# Substitutions in a nanobody against a DUF86 protein

An arginine projects from a helix of the DUF86 domain-containing protein from Bacillota, placing a positive charge beside a run of hydrophobic side chains. This mostly helical surface is the target site for the nanobody (VHH) described here. All structures and binding outcomes are computed predictions, with no measured affinities behind them.

Target sequence: MVKREIVISRIDKLNEYINILKSVKKYDKKKYIDDPLIYGSSERFLHLSIECVLDIGNHVISDMRYRKPENDKDIFLVLYENKIINEKLKNNLCNMAGFRNILVYDYMKLDRGLVYDTINNNLKDIEAFVKIIVEYI

Starting binder sequence: EVQLVESGGGLVQPGGSLTLSCAASGSTSGILITAWYRQAPGKKRELVAGIYPDGFTLYMDSVKGRFTISRDNAKNSVYLQMNSLRAEDTAVYYCAALLFIRGVFLEYWGQGTLVTVSS

In silico complex, binder last:
Amino acid sequence: MVKREIVISRIDKLNEYINILKSVKKYDKKKYIDDPLIYGSSERFLHLSIECVLDIGNHVISDMRYRKPENDKDIFLVLYENKIINEKLKNNLCNMAGFRNILVYDYMKLDRGLVYDTINNNLKDIEAFVKIIVEYI
Amino acid sequence: EVQLVESGGGLVQPGGSLTLSCAASGSTSGILITAWYRQAPGKKRELVAGIYPDGFTLYMDSVKGRFTISRDNAKNSVYLQMNSLRAEDTAVYYCAALLFIRGVFLEYWGQGTLVTVSS
């Protein structure tokens, strides 16, 4: 059984971050890249969003007593194996877990265009994950 | 609406220290980042350091280990402790905040405070 209160708390924070990130779409890519306050905040909240997704996934796996993941990407493979998410969502979330490491590893060399594209193209994957988890719990 | 007021600038010798202060007033609950920028004569304004609501900090490489950004929520203030100052740190230092209110990003800037590092 999934402990609802812990997962709901994580979902609430995640929705807060997603709401902020959705407003990035109001900026064209050039304006985004030229504004350190906007891209700095966006990078931080995207990182926190991915952490929330990983944390939620871990809670579900532990509470349902599925096999233990070997690494962060394996979290989504375990959820896929147990029919919680489909293959497309698994692949997209795995890519996003890898992207998190780029967000914090080399701040000065971070490709701001790539972050912009990720926000605008891949928040829907996080939203889909949240919707599935809410229905599951 | 937010107002930001910087203080603490002045003349200091190389190797010296200064503490800059940024006092925020007004509706500060939506702040996503508070940051220090600086602008030397003839140069572009550049990000120096930033602090997020969760306490995470960032620094430009040339100031890491020398500058520390911190926040006092009770005073609605953000500080920049500048140690081991160098001539290239001479600039007008600006406090800036990005807010997110009702789905809109709003930027607020202080008036600036001059830091001069000279013998």

Numbering runs sequentially along each chain rather than by an antibody scheme. At the start, the binder's CDR2 residues Y52, D54 and F56 surround that arginine, target R44. CDR1 meets target I20, L37, S41 and F45, while CDR3 lies along the target's I20 helix and over its L37 and I38. Each variant is made from and compared with the baseline, the best design so far.

## 1. P53F and F105L

With P53F and F105L, this binder is predicted to grip the target better. In CDR2, P53 has no steady contact, whereas F53 reaches target F45 and L48, suitable hydrophobic partners for a ring. In CDR3, L105 keeps target S23, V24 and Y27 but gives up I20 and I38. Binder L32 also leaves target S41, and binder G103 loses its backbone hydrogen bond to target S23. The new packing may outweigh these losses. Both substitutions enter the baseline.

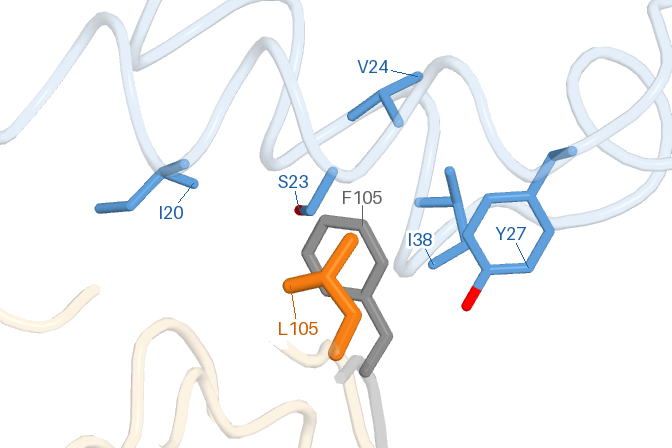
F105L, with the old side chain gray, the new one orange, and target I20, S23, V24, Y27 and I38 blue. In every panel, a dashed line is a polar contact in that particular model; some don't hold up in repeat predictions, and the text doesn't count them.

## 2. F100Y and E107T

The F100Y and E107T variant may well bind as tightly as the baseline, by prediction. In CDR3, Y100 still rests on target I20 and S23 and adds a hydrogen bond to the N19 backbone. T107 removes a negative charge near target D35 but only grazes L37, which glutamate packs against. Gains and losses may cancel, and the baseline stays.

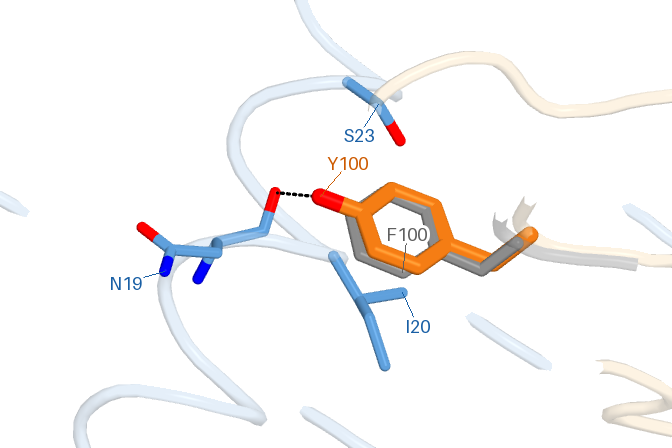
F100Y beside target N19, I20 and S23.

## 3. F100T and E107M

Computationally, the binder carrying F100T and E107M binds very unfavorably compared with the baseline. It cannot be placed reliably, so its new contacts are unknown. Threonine is probably too short to cover target N19, I20 and S23 as F100 does, though the change beside target L37 at position 107 may also matter.

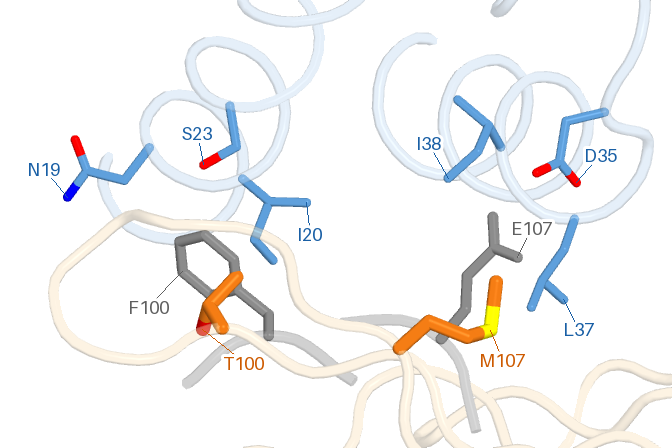
F100T and E107M with target N19, I20, S23, D35, L37 and I38.

## 4. L32F and V104E

With L32F and V104E, the modelled grip is far worse, and no dependable binding position emerges. In CDR1, L32 fits against target I20 and F45, where a rigid ring might be crowded. V104 in CDR3 has no stable target contact, but a new charge there could disturb the loop.

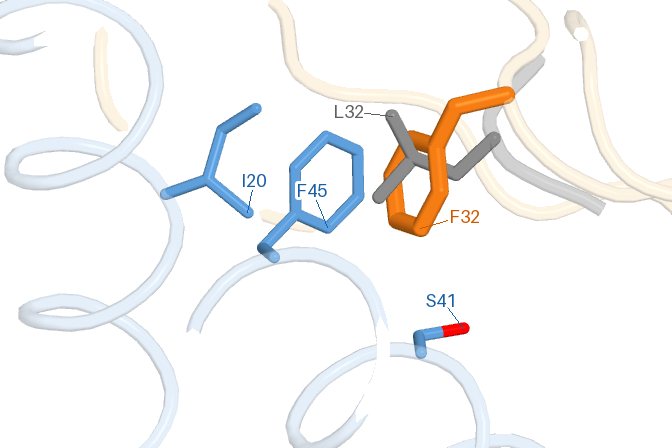
L32F near target I20, S41 and F45.

## 5. I33L and L105V

The I33L and L105V variant is expected to bind far less tightly than the baseline, and its placement is uncertain. Both substitutions keep hydrophobic character but alter shape. Leucine moves the branch point of a CDR1 side chain that touches target L37, while valine may fall short of target S23, V24 and Y27.

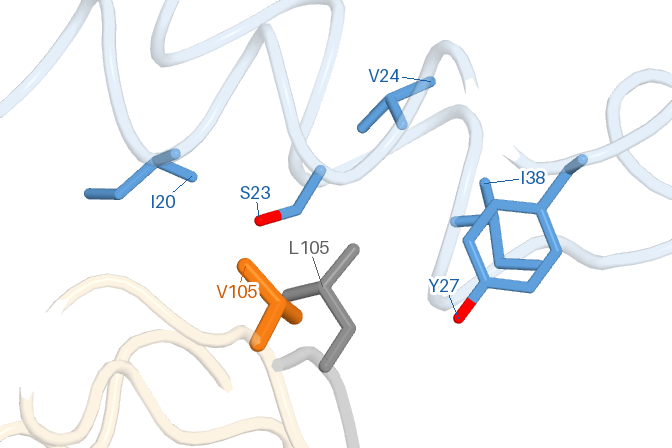
L105V with target I20, S23, V24, Y27 and I38.

## 6. F56V and F100Y

Computationally, the binder carrying F56V and F100Y binds favorably compared with the baseline. The smaller V56 still lies against target R44. Y100 contacts target N19 and I20 and hydrogen bonds to the N19 backbone, but leaves S23. Binder G103 loses its backbone hydrogen bond to target K26. This pair alone cannot show which substitution helps, and both are carried forward.

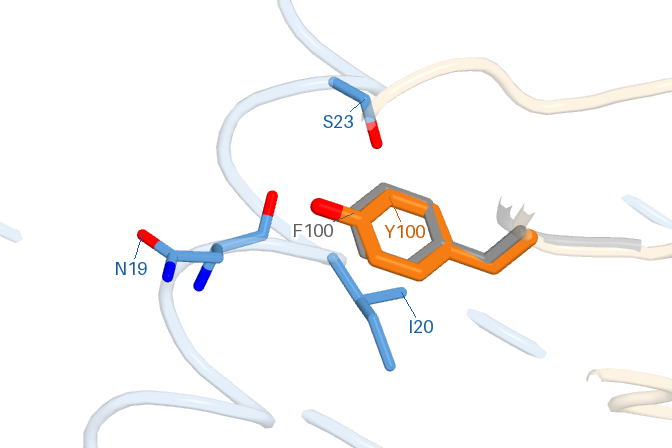
F100Y against target N19, I20 and S23.

## 7. E107W

With E107W, this binder is predicted to grip far worse, with no trustworthy arrangement on the target. E107 touches target L37 and sits near the like-charged D35, so removing its charge might seem useful. The bulky indole perhaps does not fit, outweighing any relief from repulsion.

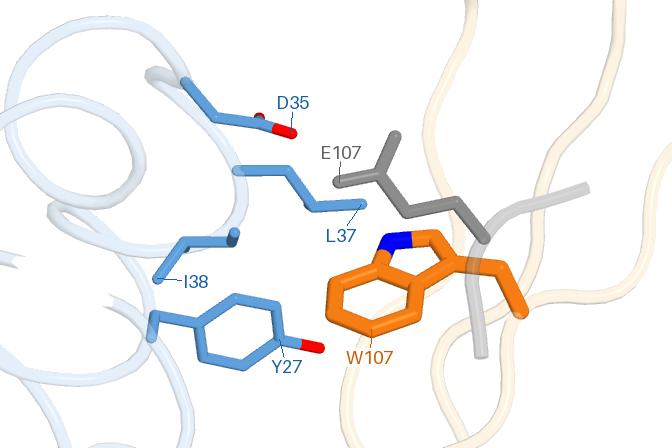
E107W among target Y27, D35, L37 and I38.

## 8. L58W and L98R

The L58W and L98R variant is expected to bind much less tightly, and the model cannot settle on a complex. L98 in CDR3 covers target L37 and I38, a nonpolar patch where burying arginine would likely be costly. Enlarging L58 in CDR2, next to target Y107, could also contribute.

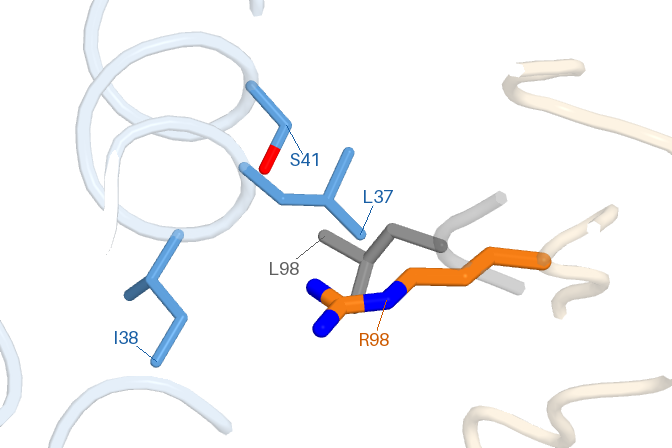
L98R near target L37, I38 and S41.

## 9. F53L

Computationally, the binder carrying F53L binds far less favorably than the baseline. F53 leans on target F45 and L48, whereas L53 holds no lasting contact. As the only substitution, it suggests that hydrophobicity is insufficient here and that the ring's reach and flat face matter.

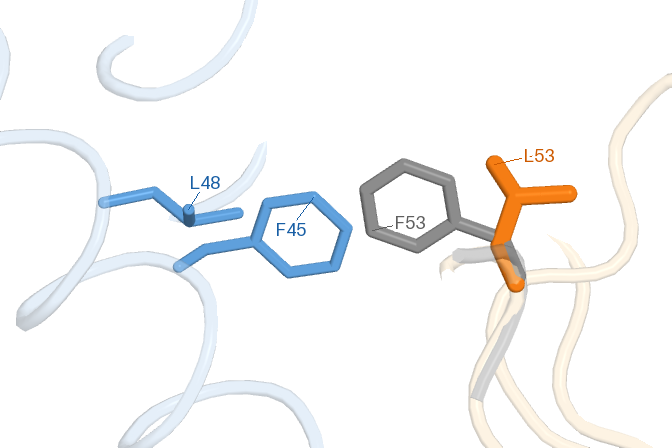
F53L beside target F45 and L48.

## 10. Y52R and F53W

With Y52R and F53W, the predicted grip is far worse and the binding geometry is unresolved. Y52 normally contacts target G40 and R44 and hydrogen bonds to the G40 backbone. Arginine would bring a like charge toward target R44, and tryptophan may be too large beside target F45 and L48.

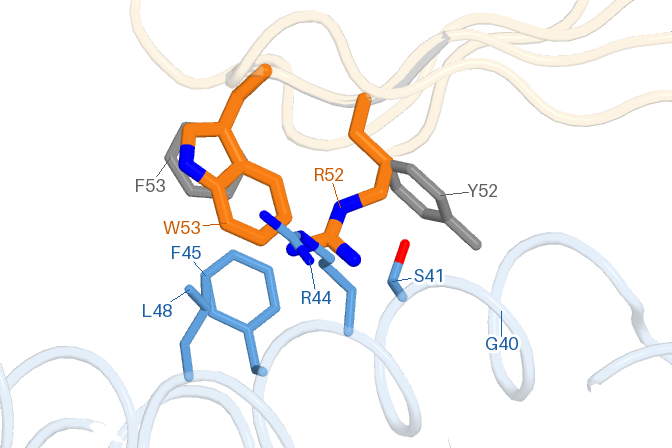
Y52R and F53W, laid onto the baseline's pose, with target G40, S41, R44, F45 and L48.

## 11. L32W and Y100M

The L32W and Y100M variant is predicted to bind far less tightly, with no reliable placement. In this baseline, L32 nestles among target I20, S41 and F45, where tryptophan may overfill the space. Methionine also lacks the ring and hydroxyl that Y100 presents to target N19 and I20, so the cause could be shared.

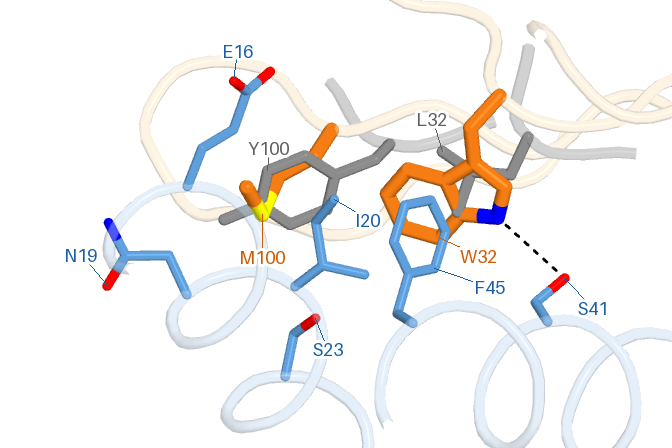
L32W and Y100M with target E16, N19, I20, S23, S41 and F45.

## 12. Y52R and Y100F

Computationally, the binder carrying Y52R and Y100F binds very unfavorably compared with the baseline. R52 keeps the hydrogen bond to target G40 and adds contact with S41, but its charge lies close to target R44. F100 touches target N19, I20 and S23 without a hydrogen bond.

Elsewhere, binder F53 and D54 gain packing against target R44, and binder L32 leaves target I20. Framework Y37 trades target P36 and L37 for a hydrogen bond to D35. Repulsion and lost hydrophobic packing plausibly outweigh the additions.

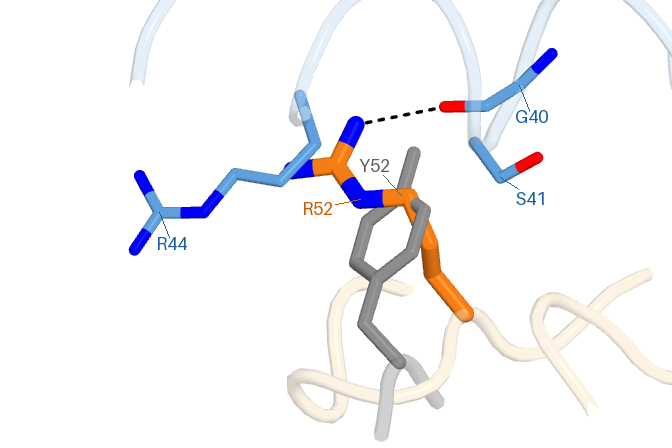
Y52R beside target G40, S41 and R44.

## 13. V56F

With V56F, this binder is modelled to grip the target worse. Both side chains meet target R44, so the contacts do not explain the difference. This single reversal does support a contribution from valine in variant 6.

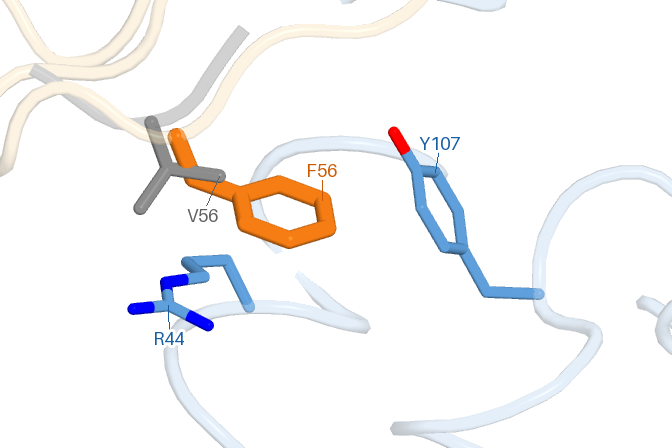
V56F near target R44 and Y107.

## 14. Y52H

Taken alone, the Y52H variant is predicted to bind far more tightly than the baseline. H52 retains packing against target G40 and R44 but drops the hydrogen bond to G40, while binder G103 regains its backbone bond to target K26. A smaller, mostly neutral ring may let the loops settle more comfortably. Y52H joins the baseline, in which Y100 now rests on target I20 and S23 without bonding to N19.

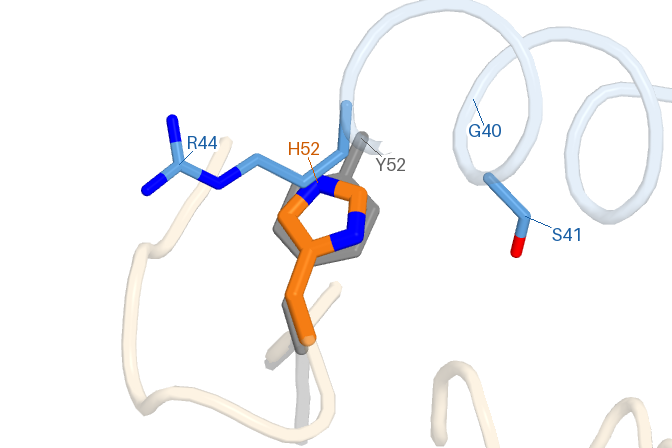
Y52H with target G40, S41 and R44.

## 15. F53V and Y100F

Computationally, the binder carrying F53V and Y100F binds unfavorably compared with the baseline. V53 only brushes target F45 and loses L48, while F100 keeps target I20 and S23 and adds N19. Lost packing at position 53 is the likelier cause, in line with variant 9.

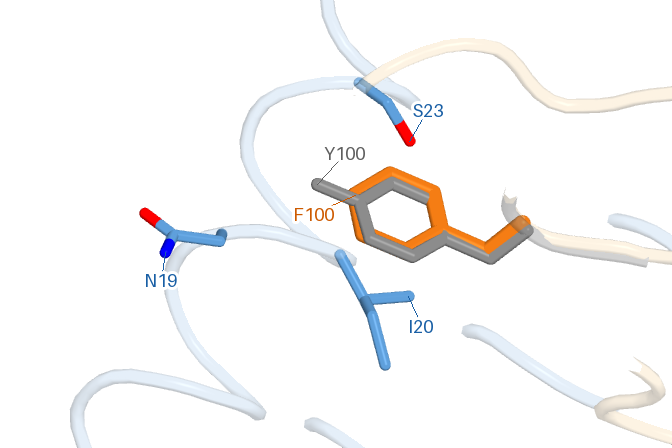
Y100F beside target N19, I20 and S23.

## 16. L98Y and G103S

With L98Y and G103S, the computed grip is far worse, and no convincing complex forms. Tyrosine may crowd target L37 and I38, where leucine fits. Serine could restrict the CDR3 backbone shape that lets G103 bond to target K26. Neither effect is isolated.

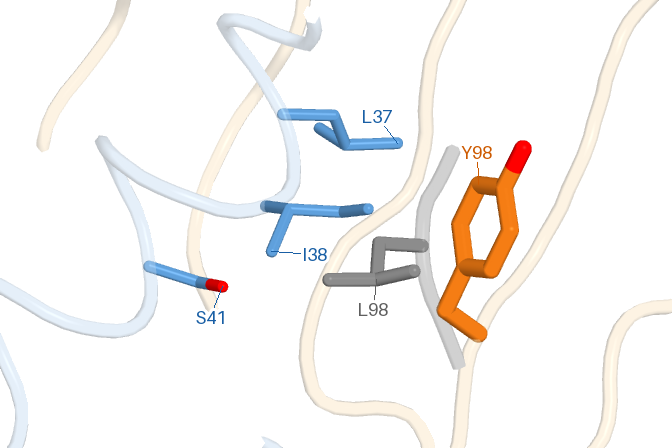
L98Y near target L37, I38 and S41.

## 17. Y100M and E107D

The Y100M and E107D variant is expected to bind less tightly than the baseline. M100 keeps target I20 but loses S23. The shorter D107 remains negative and hardly reaches target L37. Thinner packing at both positions may account for the decline.

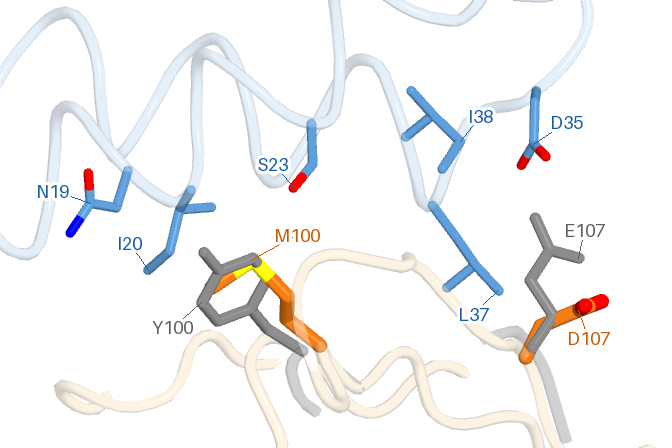
Y100M and E107D with target N19, I20, S23, D35, L37 and I38.

## 18. D54I and Y100I

Computationally, the binder carrying D54I and Y100I binds far less favorably, and its position is uncertain. Isoleucine cannot replace the salt bridge from binder D54 to target R44. At position 100, a branched side chain may also cover target I20 and S23 less well than a ring.

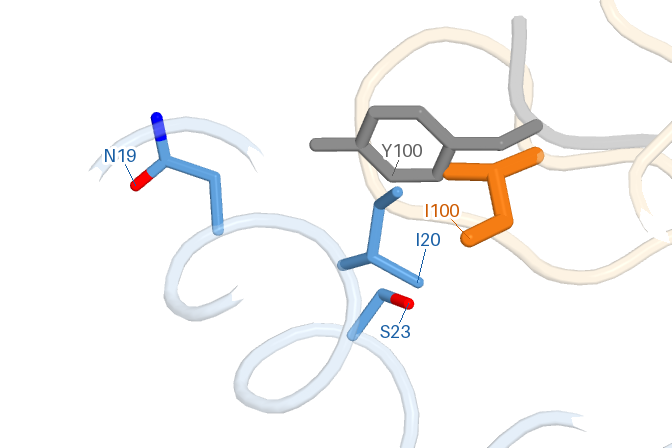
Y100I, laid onto the baseline's pose, with target N19, I20 and S23.

## What this target wants

The best design is variant 14, carrying Y52H, P53F, F56V, F100Y and F105L. It is predicted to bind far better than the start, with a confidently modelled interface.

Final binder sequence: EVQLVESGGGLVQPGGSLTLSCAASGSTSGILITAWYRQAPGKKRELVAGIHFDGVTLYMDSVKGRFTISRDNAKNSVYLQMNSLRAEDTAVYYCAALLYIRGVLLEYWGQGTLVTVSS

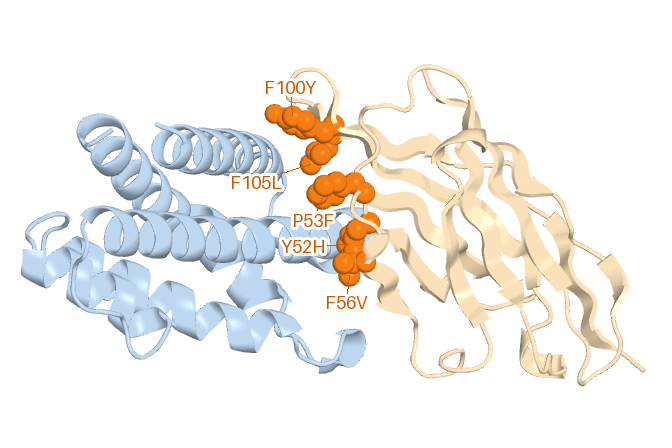
The final complex, with the target pale blue, the binder pale orange and side chains that differ from the start as orange spheres.

Around target R44, the predictions favor a compact histidine at binder position 52 and a small valine at 56, with phenylalanine at 53 reaching target F45 and L48. Single substitutions support all three. Binder D54 supplies the complementary charge, though it is never changed alone.

Along the target's I20 helix, the favored designs have an aromatic ring at binder position 100, with no clear advantage for its hydroxyl, plus glycine at 103 and leucine at 105. Aliphatic binder residues L32, I33 and L98 cover target I20, F45, L37 and I38, helped by E107 at L37, while framework Y37 and L47 meet target P36.

The predictions disfavor shortening binder F53 to an aliphatic side chain or placing tryptophan at 107. Paired substitutions also suggest avoiding positive charge beside target R44, large rings at binder position 32, and bulky or charged side chains at 98.